Researcher: The target is the SseB protein N-terminal domain-containing protein from Pseudonocardiaceae: MAYVPATVVAEDVAFELRRTAEGGLALPAYSTLDDLVRCCGPRQRWVSVRTEGVAECARACGADVVLWDVALPEEAFR

The starting binder is a nanobody: EVQLVESGGGLVQAGGSLRLSCVASGIILSDYIIAWYRQPPGNERDWVATISRSVIAYADSVKGRFTVSRDNAKNTLYLQMNSLEPEDTATYYCWDKGTKIWGQGTLVTVSS

Computed backbone of the complex, before any changes:
């Protein structure tokens, strides 16, 4: 399972995309929950995604790339 | 005709575990977004968890205690409930987002 930043309202899931330096959209994904907390902060909301399904989720929400285990700047923490 | 049938509810002591089942007919569960909801006595239905092809999401109140899984061969969705609390007492429903069809519900009672 991968851990992916997302906002959940009841049954509706909205992935939280990040802008890349090139202006595209990235879907961040994390190999462990500890990595997500370390990289995104303890208040980051998330969903579990099957690892082999992460690329499909990225395409469905309009992300250009998946970025694994990337730390956010602390000012971007929730 | 699409049908969802829940089972596995019952009476359990606090700290105990139960596994609920939702058997589907008329749809293939792996292709659909299916949710578990619960309705505590005298209250509205609350969202519990959602499973799709790739995504599983949980309500904060059940994260770490409840696990959703799917057996595609049996077209069955499971809700494993661990570390049950009296506040988990409710009728549990499965729900298909695509068809808006609800199951009949299965009652879970958690005694202190």

Modeller: All the complexes are computed models, so the structures and binding outcomes alike are predictions rather than measurements.

Researcher: Numbering sequentially along each chain, what does V55L in the binder's CDR2 do?

Modeller: Predicted affinity falls, and the starting design stays the running best. Binder Val55 rests against target Val47, whereas the leucine candidate has no reliably modelled binding position. Both side chains are hydrophobic, so the difficulty may be leucine's length or shape.

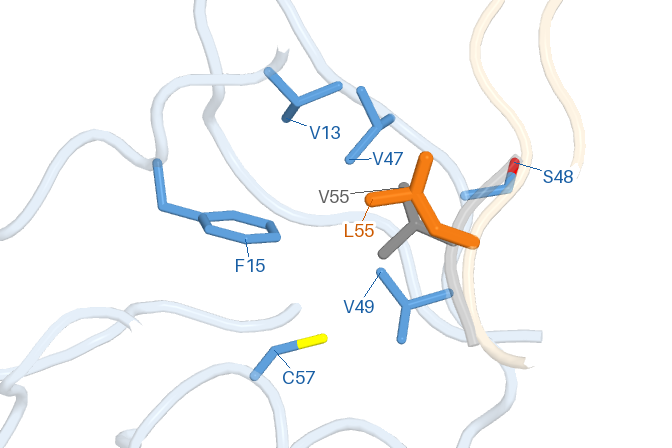
V55L, with the old side chain gray, the new one orange, and target residues including Val13, Val47 and Val49 blue. Here and below, any dashes link polar atoms that lie close in one sampled model; the text goes by what most predictions agree on, which may be fewer bonds.

Researcher: What about L29V, in CDR1?

Modeller: Predicted affinity is about the same, so the mutation is not kept. Neither side chain makes steady contact with the target. The salt bridge from binder Arg53 to target Glu56 disappears, with no evident cost in this candidate.

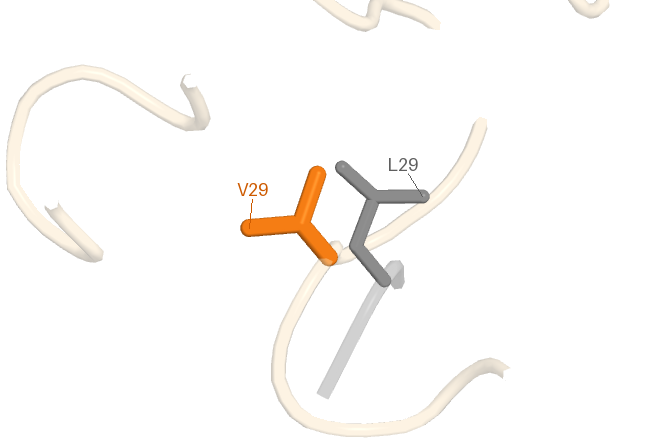
L29V, with no target residue near enough to be drawn.

Researcher: And V55A/W95L, which changes CDR2 and CDR3 together?

Modeller: Predicted affinity falls sharply, and the pair is dropped. In the running best, binder Val55 touches target Val47 and binder Trp95 lies against target Glu11. Smaller side chains could give up that packing, but the new complex is too uncertain to show this or to assign blame to either mutation.

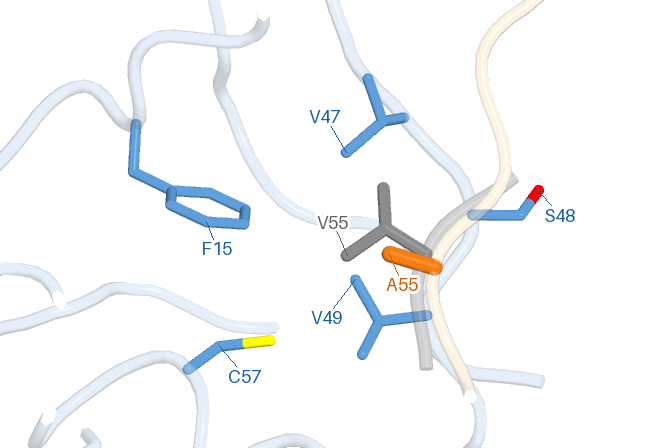
V55A laid onto the earlier design's pose, near target Phe15, Val47 and Val49.

Researcher: How does S54N in CDR2 fare?

Modeller: Predicted affinity rises, making this the running best. Binder Ser54 has a backbone-to-backbone hydrogen bond with target Arg50. Asparagine keeps it, adds hydrogen bonds to target Arg50 and Glu56, and fits against target Gly53. Its amide can both donate and accept hydrogen bonds, which probably suits these oppositely charged neighbours. Binder Thr50 also comes into contact with target Glu11.

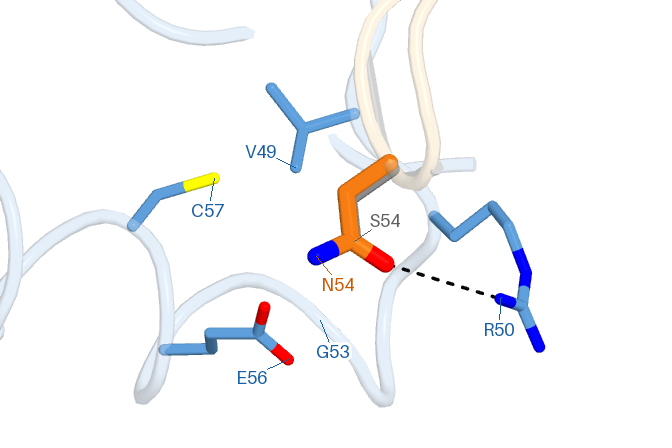
S54N beside target Arg50, Gly53 and Glu56.

Researcher: With Asn54 carried forward, what happens with N54D/W95L?

Modeller: This candidate's predicted affinity falls, so neither mutation stays. Binder Asp54 keeps the backbone bond and forms a salt bridge with target Arg50, but loses the hydrogen bond to target Glu56. Binder Leu95 lacks tryptophan's contact with target Glu11. Among other shifts, binder Arg53 loses its salt bridge to target Glu56, while binder Lys97 gains one to target Glu11. The two mutations' effects cannot be separated.

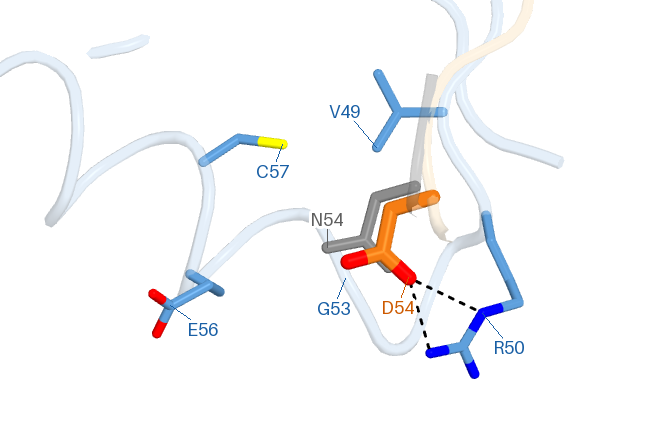
N54D with target Arg50, Gly53 and Glu56.

Researcher: What comes of V55K/I56V, both in CDR2?

Modeller: There is a large fall in predicted affinity, and the running best stands. The candidate cannot be placed on the target with confidence. Binder Val55 normally meets target Val47, while binder Ile56 pairs its backbone with target Ser48. A charge in that hydrophobic spot at position 55 is a plausible cause, though I56V may contribute.

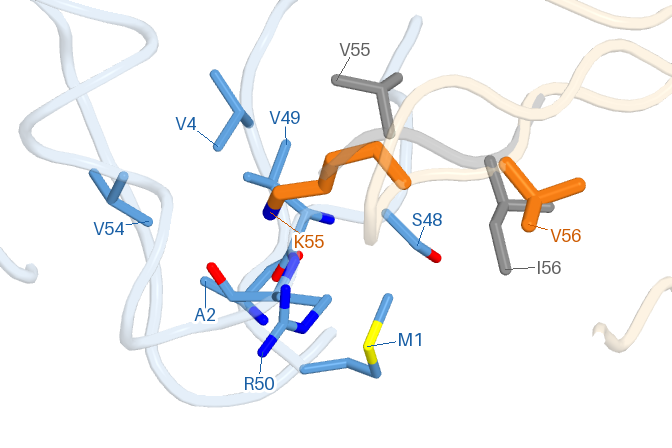
V55K/I56V laid onto the earlier design's pose, near target Met1, Ser48, Val49 and Arg50.

Researcher: And I56K/A57I, along the same stretch?

Modeller: Predicted affinity falls steeply, so both are discarded. Beforehand, binder Ile56 makes its backbone bond to target Ser48 and binder Ala57 sits against target Val8. Afterwards, no dependable arrangement emerges. Isoleucine may crowd the alanine's space, or lysine may suit position 56 poorly, but neither is tested alone.

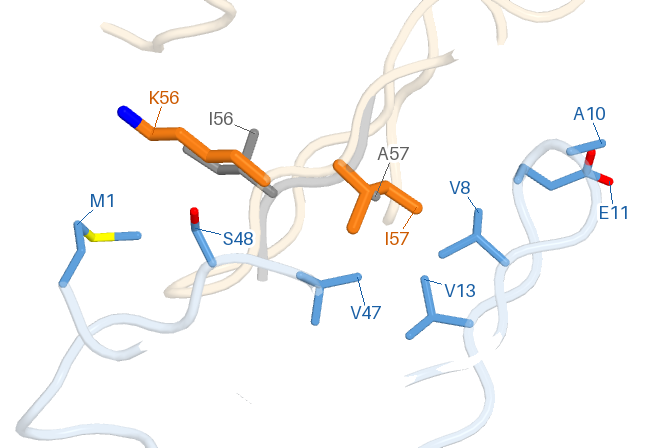
I56K/A57I laid onto the earlier design's pose, near target Met1, Val8, Val47 and Ser48.

Researcher: What does N54R do by itself?

Modeller: Predicted affinity falls a long way, and Asn54 stays. Asparagine's hydrogen bonds to target Arg50 and Glu56 give way to a complex too uncertain to read. One possible reason is repulsion between the new positive charge and target Arg50.

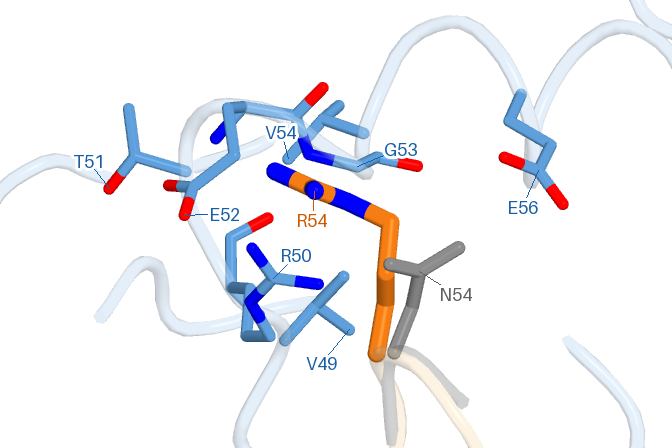
N54R laid onto the earlier design's pose, near target Arg50, Glu52, Gly53 and Glu56.

Researcher: How about the CDR2 pair R53T/N54A?

Modeller: It brings a large fall in predicted affinity and is not kept. Threonine cannot reproduce binder Arg53's salt bridge to target Glu56, and alanine cannot make Asn54's side-chain hydrogen bonds. Removing both may leave this polar patch poorly matched, although there is no trustworthy pose to confirm it.

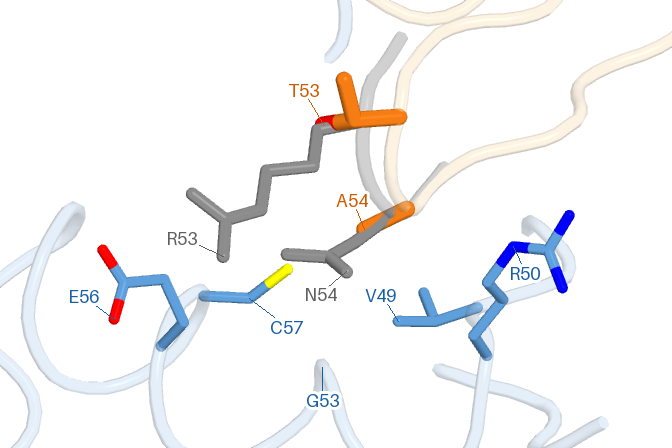
R53T/N54A near target Arg50, Gly53 and Glu56.

Researcher: What is the result for N54K?

Modeller: Predicted affinity falls sharply, leaving the running best unchanged. The binding position is again unresolved. Lysine, like arginine, replaces the neutral amide with a positive group, which supports the inference that this charge is unwelcome beside target Arg50.

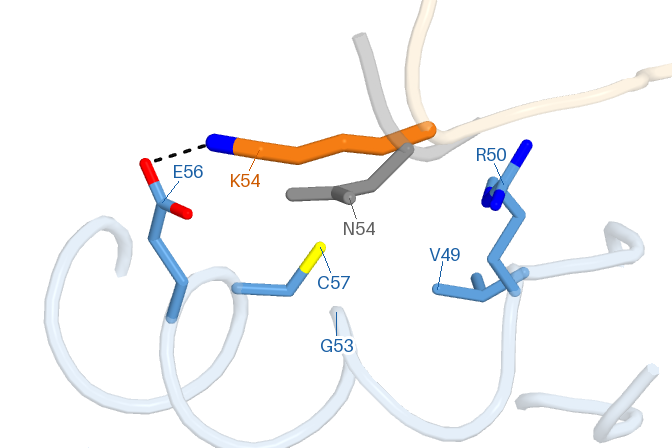
N54K alongside target Arg50, Gly53 and Glu56.

Researcher: And T50R, at the binder's own position 50 in CDR2?

Modeller: Predicted affinity rises, and S54N/T50R becomes the running best. Threonine simply touches target Glu11. Arginine retains that contact, hydrogen bonds to the Glu11 backbone and reaches target Val13. The gain seems to come from its length and hydrogen-bond donors, since no salt bridge to Glu11 appears.

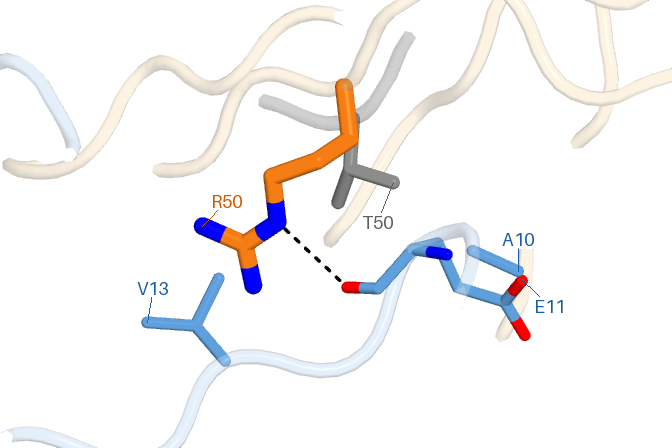
T50R with target Ala10, Glu11 and Val13.

Researcher: On that background, what does N54Y give?

Modeller: Predicted affinity holds about level, so Asn54 is retained. Tyrosine preserves the backbone bond to target Arg50 and exchanges the side-chain hydrogen bonds for packing against target Arg50 and Glu56, still touching Gly53. That packing apparently compensates. Tolerance of such a large ring also suggests that charge, more than bulk, explains the arginine and lysine results.

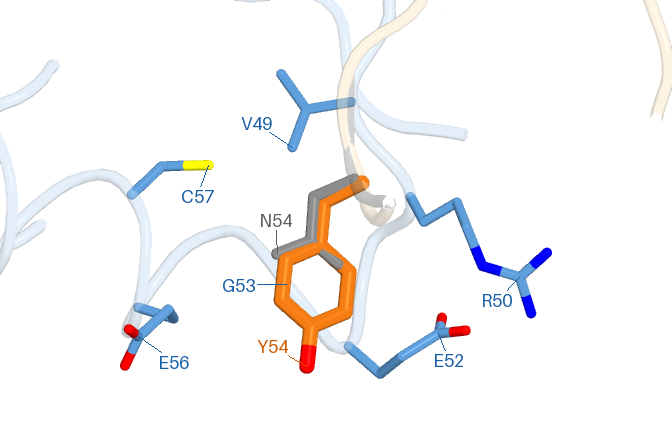
N54Y near target Arg50, Glu52, Gly53 and Glu56.

Researcher: What about W95Y in CDR3?

Modeller: There is little change in predicted affinity, and Trp95 stays. Tryptophan lies against target Glu11, which tyrosine only grazes, while binder Ile33 gains contact with that glutamate. Tryptophan itself therefore seems dispensable, at least when another aromatic replaces it.

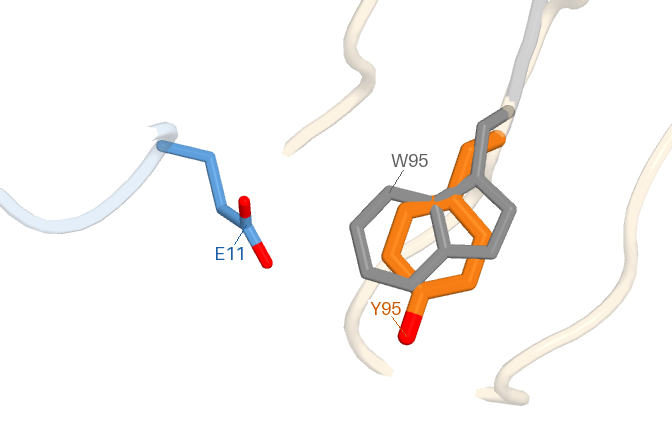
W95Y beside target Glu11.

Researcher: How does I56Y/G98N, in CDR2 and CDR3, compare?

Modeller: Predicted affinity rises, and both mutations join the running best. Binder Ile56 touches target Met1 and bonds to the backbone of target Ser48. Tyrosine keeps both interactions and also lies against target Ser48 and Arg50, as its broad ring allows. Binder Val55 gains contact with target Val13, while binder Ala57 loses target Val8. Neither glycine nor asparagine at binder position 98 has a steady target contact. The contacts point toward Tyr56, but no candidate isolates it, so the gain belongs to the pair.

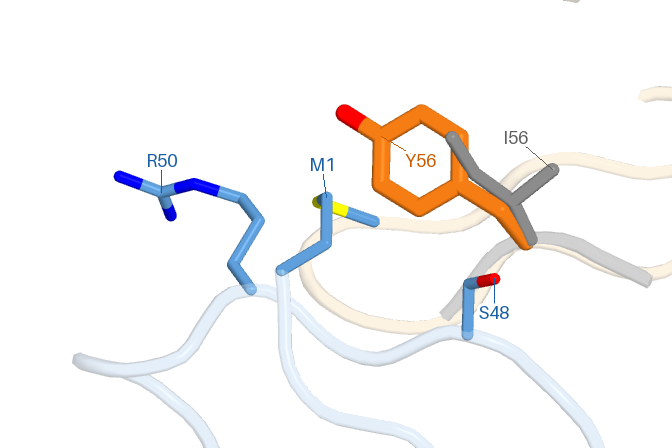
I56Y with target Met1, Ser48 and Arg50.

Researcher: What follows from R50Y in the binder?

Modeller: Predicted affinity falls heavily, so binder Arg50 remains. Tyrosine still touches target Val13 but loses both the packing and the backbone hydrogen bond at target Glu11. Binder Val55 also loses target Val13, and a hydrogen bond gained between binder Lys63 and the target Trp46 backbone evidently does not compensate. Together with the threonine comparison, this suggests that arginine's hold on Glu11 matters.

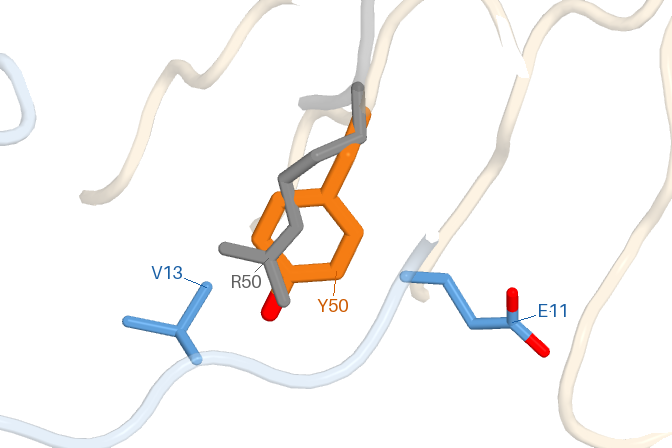
R50Y near target Glu11 and Val13.

Researcher: And D31E in CDR1?

Modeller: Predicted affinity is essentially unchanged, and the mutation is not carried forward. The side chain grows longer with the same charge, and neither version steadily engages the target.

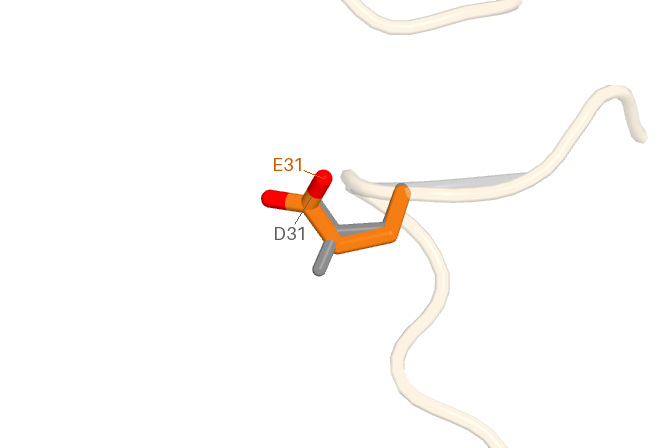
D31E, with no target residue close enough to show.

Researcher: What does R53Y/N54D do in CDR2?

Modeller: Predicted affinity falls by a wide margin, and the pair is set aside. Binder Tyr53 has no lasting target contact in place of arginine's salt bridge to target Glu56. Binder Asp54 forms a salt bridge with target Arg50 but loses its own link to Glu56. Among other shifts, binder Arg50 and Val55 both lose target Val13. Leaving Glu56 without these partners, and with a negative charge nearby, may explain the result, though neither mutation is isolated.

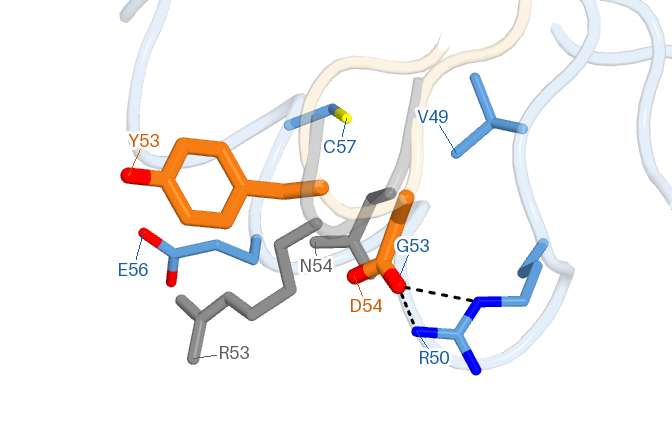
R53Y/N54D beside target Arg50, Gly53 and Glu56.

Researcher: Which design is best overall?

Modeller: It is T50R/S54N/I56Y/G98N, with a confidently modelled interface and predicted affinity far above the start: EVQLVESGGGLVQAGGSLRLSCVASGIILSDYIIAWYRQPPGNERDWVARISRNVYAYADSVKGRFTVSRDNAKNTLYLQMNSLEPEDTATYYCWDKNTKIWGQGTLVTVSS

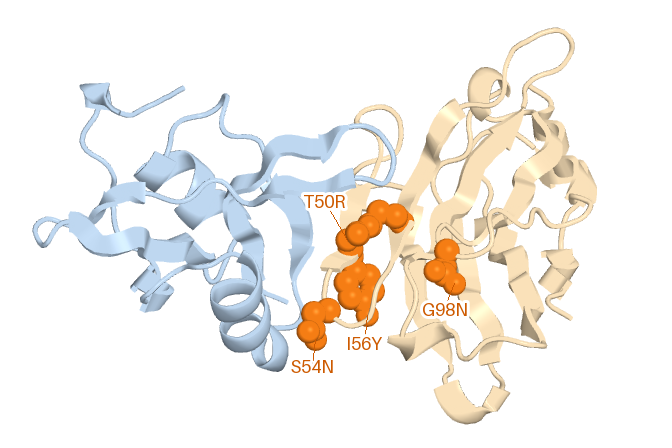
The whole final complex, with the target pale blue, the binder pale orange and the side chains changed by T50R/S54N/I56Y/G98N as orange spheres.

Researcher: What does this target want from a binder?

Modeller: The predictions favor an interface centred on CDR2, with the backbones of binder positions 54 and 56 hydrogen bonded to target Arg50 and Ser48. At 54 they favor a neutral side chain that engages target Arg50 and Glu56, either asparagine through hydrogen bonds or tyrosine through packing. At binder position 50 they favor arginine, reaching the target Glu11 backbone and Val13. Binder Val55 and Ala57 supply compact hydrophobic contacts with target Val47, and Tyr56 is favored in company with Asn98. Binder Arg53 is worth retaining opposite target Glu56, although it is only replaced in paired mutations and one candidate loses its salt bridge without cost.

Around that core, binder Tyr37, Trp47 and Trp95 meet target Glu11, with tyrosine also tolerated at 95. Binder Lys97 pairs with target Asp12, and binder Lys63 rests on target Trp46. The conservative CDR1 mutations make little difference. The predictions argue against positive charge at 54 and leucine at 55 and, less certainly because the mutations come in pairs, against aspartate or alanine at 54, alanine or lysine at 55, lysine at 56, added bulk at 57 and leucine at 95.